Side-chain swaps in a nanobody modelled against an SCP2 domain-containing protein

The target was an SCP2 domain-containing protein from Oceanospirillales, possibly one domain of a longer chain, and the binder was a 119-residue nanobody. Structures and outcomes were all computed rather than measured, with changes in binding reflecting how each modelled interface was rated.

Target sequence: MKFRLLLIGLGFLMKRASSNNPAFIKKLEGKDMSFEISSDDGVCRAFRVKDNKVSSSGGQAKDPEFCLRFNTAEEGFKALTAKNAQLAFMKGIQDKTIRVEGNPMSLMWFQGIAGMVVPKKKKKKKKEAA

Starting nanobody: QVQLVESGGGLVQPGGSLRLSCAASGSVSSIYLMGWYRQAPGEQRESVASMASNGGTDYADSVKGRFTISRDNAKNTVALQMNSLKPEDTAVYYCHALIALRHRYEVYWGQGTQVTVSS

A model of the two together, with the target as the first chain:
């Protein structure tokens, strides 16, 4: 399933970025928390932020500061890889196909750090065409 | 509390134009999405156009190329320029705004403004 693999890759890329990307590391400063990303059709991954590092594992987060939930894995994949992720997430929240549990300001933070590491659809298309 | 004030609806002939406007007032901190839904008699309310605070836009397929949404984030206003109007665009148009509160996102709606396209 593309979404499960995307979340595994996201965890790997964020872990790597926490070692070698100063802008990414700056976004982690002061945070000691977990968050969870899931879809109702069975994808679930936990993320842990501590000591300016990100790690992840399959399954639910313990005491997450926020949870990001999608109705389906396909919707999760599309939202995370959208050309304008902020628009996709806000439309999903408006239309109740994306749900945020916990601190809603954490979503903007998450979008920022995910945007530093997640490939965009147009980038993948351009690379393939070149 | 947030209040949305709409204006600009009315009666217009097919092919005509209207401009809807909506301003948010009250305890407004950050509006992450503003836009327009519409509802024709006996139909479900449907999204027409939306604009995120970072400028991204989304349009219903039925209005692409004819409608243009714009926002003034400093004034917390949104507008919808509707050109080449068709009878099927007849509906009540509702302004909406998505705002983050302390523990949840909240959606606010205007009272609606009637747009009628008829010869």
């Amino acid at each position: 399933m593309k979404f499960r693999l995307l979340l595994i890759g996201l965890g790997f890329l964020m872990k790597r970025a926490s070692s070698n990307n100063p802008a990414f590391i700056k976004k982690l400063e002061g945070k000691d928390m977990s968050f969870e990303i899931s879809s109702d059709d069975g994808v679930c991954r936990a993320f842990r932020v501590k000591d300016n590092k990100v790690s992840s594992s399959g399954g639910q987060a313990k005491d997450p500061e926020f949870c990001l939930r999608f109705n389906t894995a396909e919707e999760g994949f599309k939202a995370l890889t959208a050309k304008n992720a902020q628009l996709a997430f806000m439309k999903g929240i408006q239309d109740k196909t994306i749900r945020v549990e916990g601190n809603p300001m954490s979503l903007m933070w998450f979008q920022g750090i995910a945007g530093m590491v997640v490939p965009k659809k147009k980038k993948k298309k351009k690379k393939e065409a070149a | 509390q947030v209040q949305l004030v709409e204006s600009g609806g009315g009666l217009v002939q097919p092919g005509g134009s209207l401009r809807l406007s909506c301003a948010a007032s009250g305890s407004v901190s950050s509006i992450y999405l503003m836009g327009w839904y519409r509802q024709a008699p006996g139909e479900q309310r449907e999204s027409v156009a939306s604009m995120a605070s970072n400028g991204g836009t989304d349009y219903a397929d039925s209005v692409k190329g004819r409608f243009t949404i714009s926002r003034d984030n400093a004034k917390n206003t949104v507008a919808l320029q509707m050109n080449s109007l068709k009878p099927e665009d007849t509906a009540v148009y509702y302004c909406h705004a998505l705002i983050a509160l302390r523990h949840r996102y909240e959606v606010y709606w205007g009272q609606g403004t009637q747009v009628t396209v008829s010869s």

The site was largely helical. One stretch of the target, from Gln86 to Asp95, mixed polar side chains with the hydrophobic Leu87, Met90 and Ile93, while another supplied Pro104, Met105, Leu107 and Met108. Val100 on a strand and loop residues such as Asn84 lay alongside.

Numbering runs sequentially along each chain, without an antibody scheme. Every swap was made in the nanobody, on the best design so far (the incumbent).

1. H96Y/L101H altered CDR3, where His96 packed against and hydrogen-bonded to target Gln94, and Leu101 grazed target Pro104. The variant ranked far worse than the starting design. It had no reliable pose, and the effects of the two swaps could not be separated.

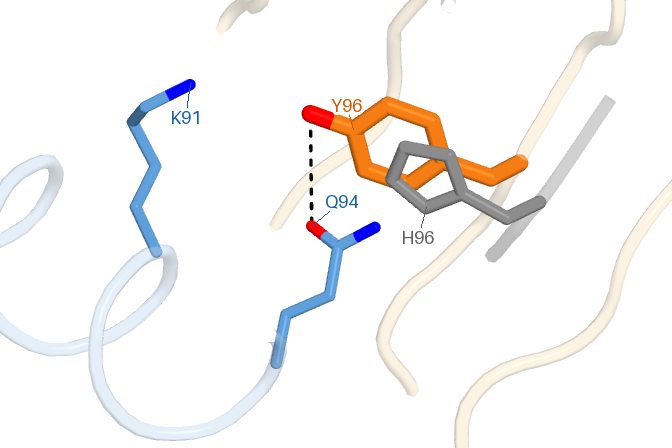
H96Y near target Lys91 and Gln94, with the old side chain gray, the new one orange and target residues blue. The close-ups each come from a single predicted structure, whose polar contacts are dashed; only those that persist from model to model count as bonds in the text.

2. D58K/R104A replaced CDR2 Asp58, which formed a salt bridge with target Lys91, and CDR3 Arg104, which brushed target Pro104. The predicted effect was strongly negative, and the binder could not be placed with confidence. Facing one lysine with another plausibly turned attraction into repulsion, although R104A may have contributed.

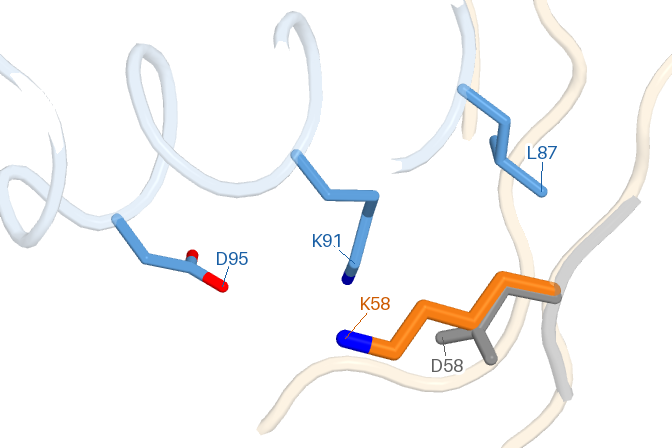
D58K laid onto the incumbent's pose, with target Leu87, Lys91 and Asp95.

3. G56T/A100L enlarged two residues at the rim: CDR2 Gly56 lightly touched target Asn84 and Leu87, and CDR3 Ala100 skimmed target Pro104 and Met105. The pair was predicted to diminish binding sharply, and no dependable pose emerged. Either position may have lacked room, or the loop may have needed glycine's flexibility.

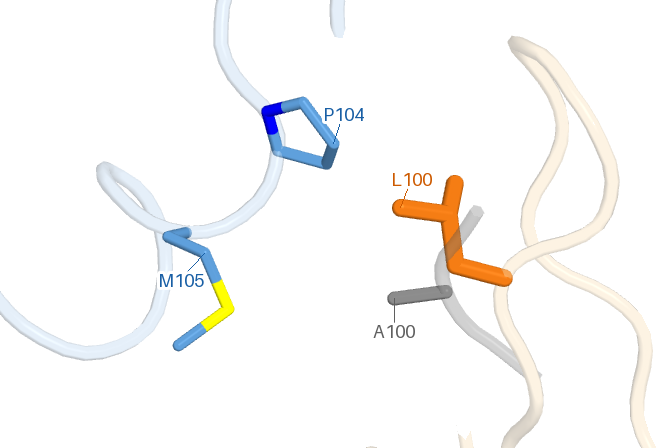
A100L beside target Pro104 and Met105.

4. H96Y alone exchanged the imidazole that hydrogen-bonded to target Gln94 for a larger phenol ring. This variant ranked far worse, with an uncertain pose. The swap was therefore enough to unsettle the model in the starting background, though the contacts did not reveal why.

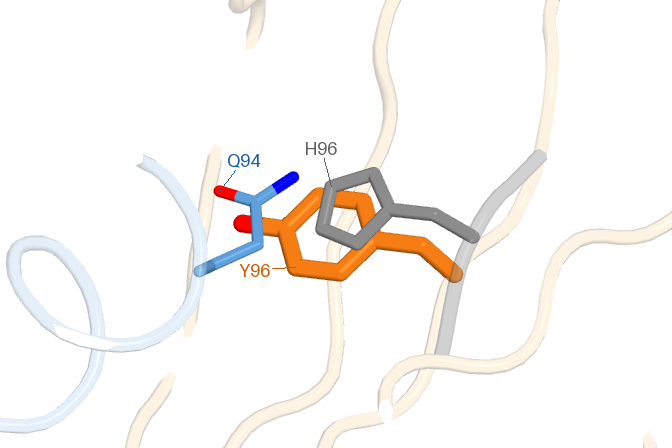
H96Y next to target Gln94.

5. S53F/G56L put hydrophobic groups into CDR2, where Ser53 hydrogen-bonded to target Gln86 and Gly56 lay at the edge of target Asn84 and Leu87. The predicted effect was negative, and the pose was unresolved. Phenylalanine could not make serine's hydrogen bond, and added bulk at position 56 was again a possible cause.

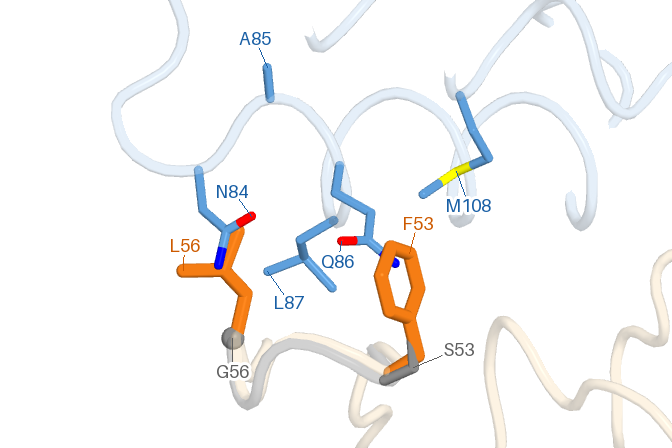
S53F/G56L laid onto the incumbent's pose, near target Asn84, Gln86 and Leu87.

6. Y32I/L98H changed CDR1 Tyr32, which rested on target Met90 and Met108, and CDR3 Leu98, which lay against target Met90 and Ile93. Predicted binding diminished greatly, with no trustworthy placement. Losing a broad ring and introducing a polar group could each have spoiled the packing around that shared methionine.

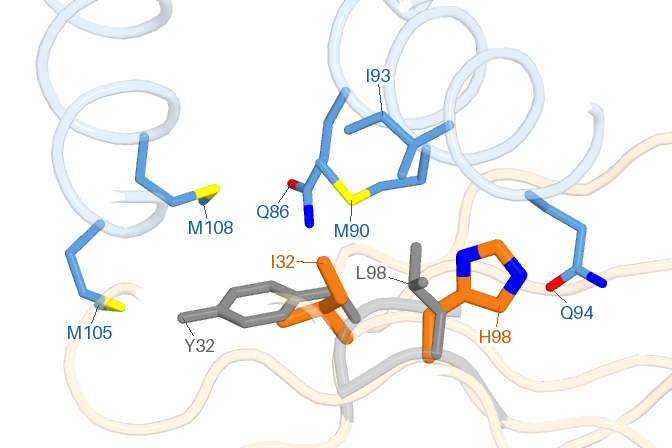
Y32I/L98H laid onto the incumbent's pose, with target Met90, Ile93 and Met108.

7. V107I added a methylene group to a CDR3 valine that packed against target Gln94. The variant ranked worse. Ile107 still met the same glutamine and gained no partner, so the contacts left the decline unexplained.

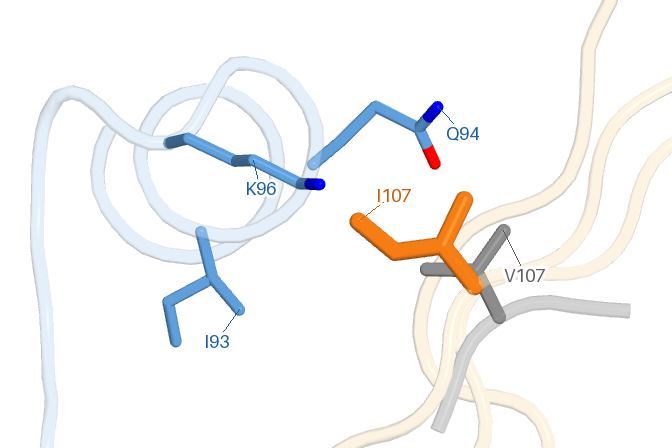
V107I with target Ile93, Gln94 and Lys96.

8. Y32H/R104V replaced the tyrosine covering target Met90 and Met108 and the arginine just reaching target Pro104. The predicted effect was markedly negative, and the model settled on no clear pose. A smaller, more polar ring may have suited the methionines poorly, but loss of the binder's Arg104, shared with variant 2, could also have mattered.

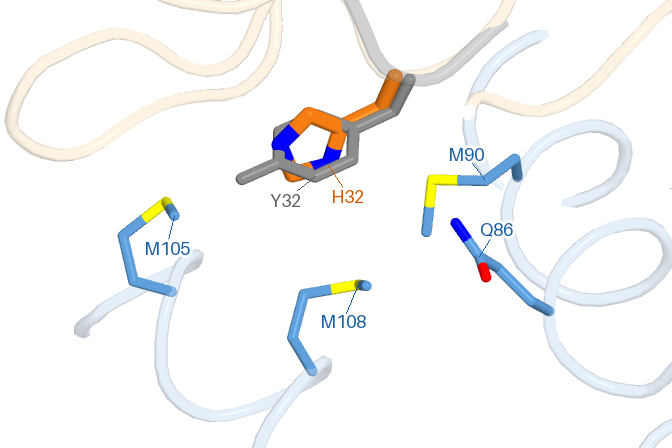
Y32H near target Met90, Met105 and Met108.

9. H96L put an aliphatic side chain in place of the histidine bonded to target Gln94. It ranked far below the incumbent and lacked a credible pose. Leucine offered neither a flat ring nor a polar group, although tyrosine, which has both, had also fared poorly in this background.

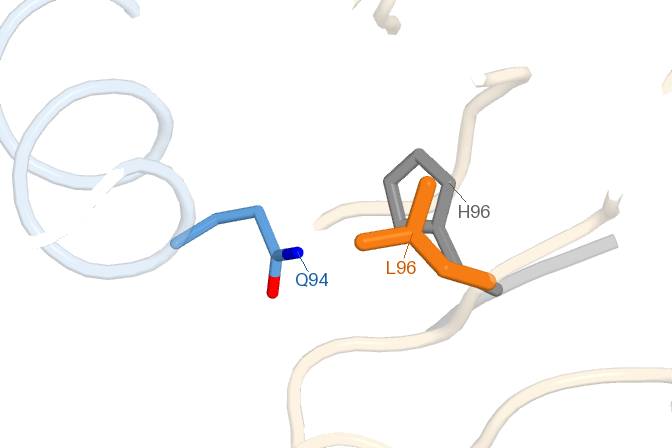
H96L beside target Gln94.

10. D58E lengthened the acidic side chain paired with target Lys91. The predicted effect was neutral. Glu58 only brushed target Leu87 and Lys91, and the salt bridge was gone. That bridge thus appeared dispensable, at least while the negative charge remained, and the incumbent kept Asp58.

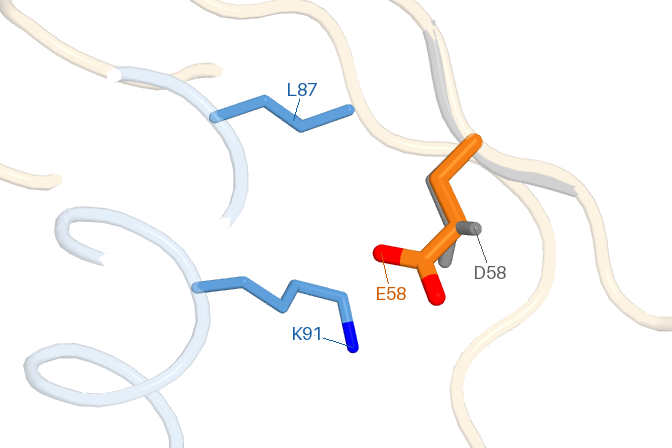
D58E with target Leu87 and Lys91, the old binder laid onto the new pose.

11. Y105F removed the hydroxyl from a CDR3 tyrosine that nestled among target Met90, Ile93, Val100, Pro104 and Leu107 and hydrogen-bonded to the backbone of that proline. The swap was predicted to boost binding, and the variant became the incumbent. Phe105 kept the packing without the hydrogen bond. In such nonpolar surroundings, the bond may not have repaid the cost of stripping water from the hydroxyl.

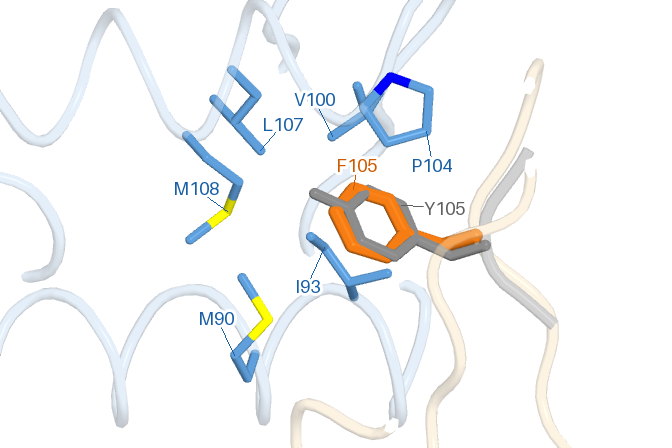
Y105F among target Met90, Ile93, Val100, Pro104, Leu107 and Met108.

12. F105W enlarged the ring newly seated in that hydrophobic patch. The variant ranked about level with the incumbent, which retained Phe105. Tryptophan touched the same target residues, suggesting that the patch could accommodate a larger aromatic group but offered it no extra reward.

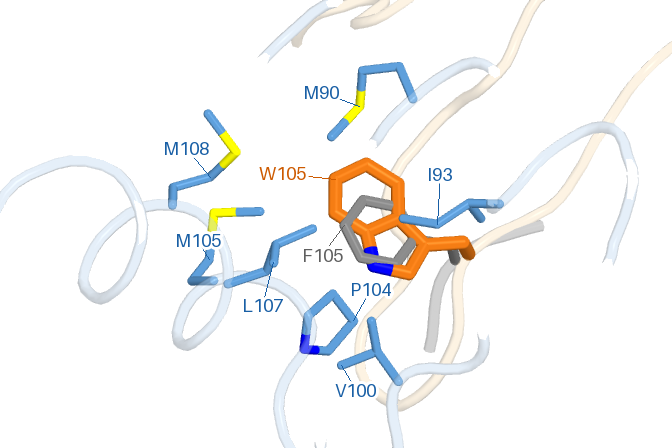
F105W among target Met90, Ile93, Val100, Pro104 and Leu107.

13. N54H replaced a CDR2 asparagine that hydrogen-bonded to target Asn84 and Gln86 and also packed against the latter. A large loss of binding was predicted, and the pose became uncertain. Although histidine is polar, its ring probably could not reproduce the bonding geometry of the compact amide.

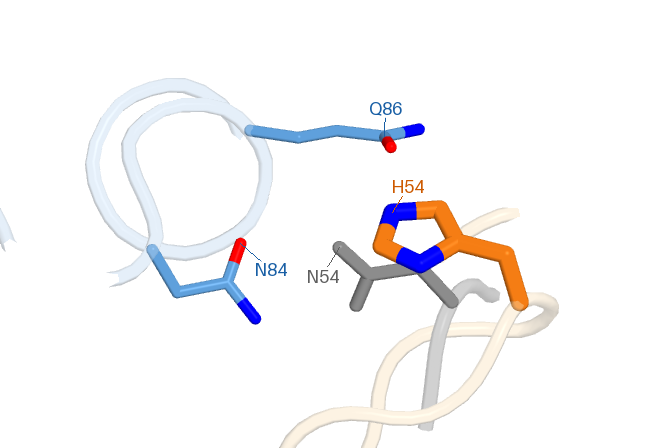
N54H near target Asn84 and Gln86.

14. A52W/F105T enlarged CDR2 Ala52, which sat against target Leu87, and shrank the phenylalanine in the patch around target Ile93 and Val100. The variant ranked far worse and yielded no firm pose. Tryptophan may have crowded the leucine, or threonine may have left the patch unfilled; neither swap was tested alone.

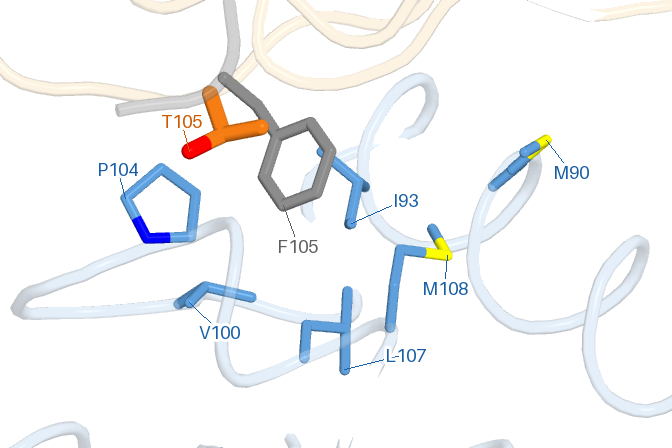
F105T with target Met90, Ile93, Val100, Pro104 and Leu107.

15. L98R introduced a positive charge where CDR3 leucine packed against target Met90 and Ile93. The predicted effect was strongly negative, with no reliable placement. Together with the histidine in variant 6, this suggested that the position needed a nonpolar side chain, since burying charge against hydrophobic residues is costly.

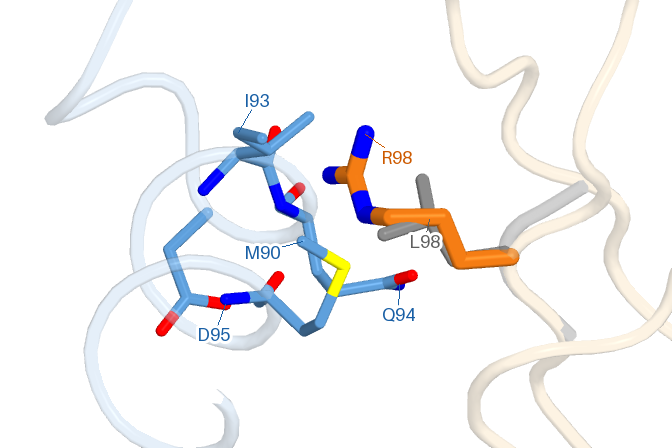
L98R laid onto the incumbent's pose, with target Met90, Ile93, Gln94 and Asp95.

16. H96Y/I99A combined tyrosine in place of the histidine bonded to target Gln94 with a shortening of CDR3 Ile99, which had no consistent target contact. The pair ranked better and was carried forward. Tyr96 packed against the glutamine without the hydrogen bond, and Ala99 stayed off the interface. Unlike variant 4, this design carried both Ala99 and Phe105, either of which might have helped the loop accommodate tyrosine. The contacts did not explain the reversal.

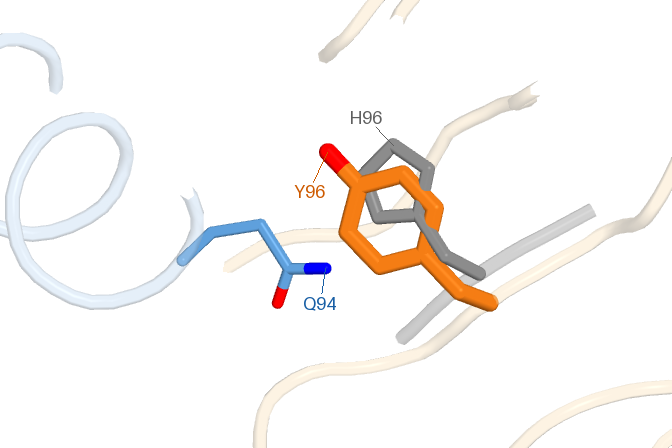
H96Y alongside target Gln94.

17. Y32F/L101G removed the hydroxyl from the CDR1 ring on target Met90 and Met108, and the side chain from the CDR3 leucine grazing target Pro104. The pair was predicted to boost binding and became the incumbent. Phe32 additionally reached target Met105, while Gly101 remained marginal. The hydrogen bond from framework Tyr37 shifted from target Asp95 to Gln94. A less polar ring may have suited the methionines, or glycine may have relaxed the loop.

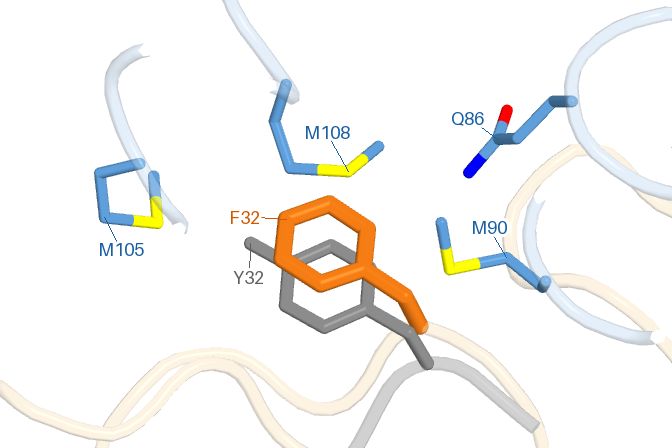
Y32F with target Met90, Met105 and Met108.

Variant 17 was the best design overall. It carried Y32F/H96Y/I99A/L101G/Y105F, ranked far better than the start and had a confidently predicted interface.

Final nanobody: QVQLVESGGGLVQPGGSLRLSCAASGSVSSIFLMGWYRQAPGEQRESVASMASNGGTDYADSVKGRFTISRDNAKNTVALQMNSLKPEDTAVYYCYALAAGRHRFEVYWGQGTQVTVSS

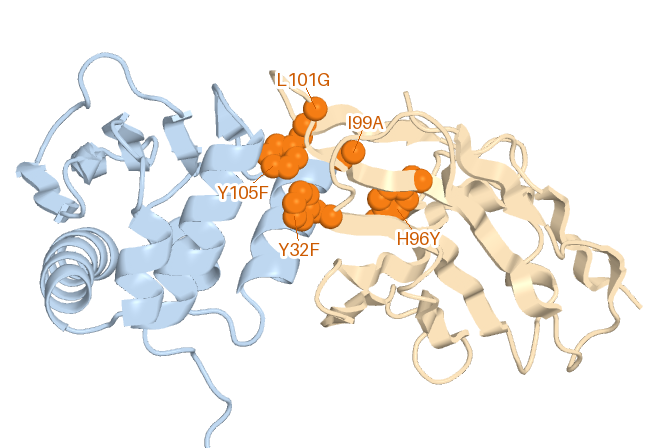
The whole final complex, with the target pale blue, the binder pale orange and side chains differing from the start shown as orange spheres.

The predictions favored nonpolar cover for the target's hydrophobic surface around Met90. On the binder, this meant phenylalanine or tryptophan at 105 against target Ile93, Val100, Pro104 and Leu107, leucine at 98, and phenylalanine at 32 facing the methionines, the last adopted together with Gly101.

Along the target's polar edge, the predictions favored retaining binder Ser53 and Asn54 near Gln86, and an acidic residue at 58 near Lys91. Target Gln94 was best flanked by binder Val107 and a ring at 96, with tyrosine favored only alongside Ala99 and Phe105. Binder Leu33, Tyr37 and Ser47 also made contacts but were never varied.

The clearest swaps to avoid were arginine at binder position 98, histidine at 54, leucine at 96 and, less severely, isoleucine at 107. Bulk at 52, 53, 56 or 100, lysine at 58, nonaromatic or more polar replacements at 32 and 105, and loss of Arg104 were also disfavored, although that evidence came only from paired swaps.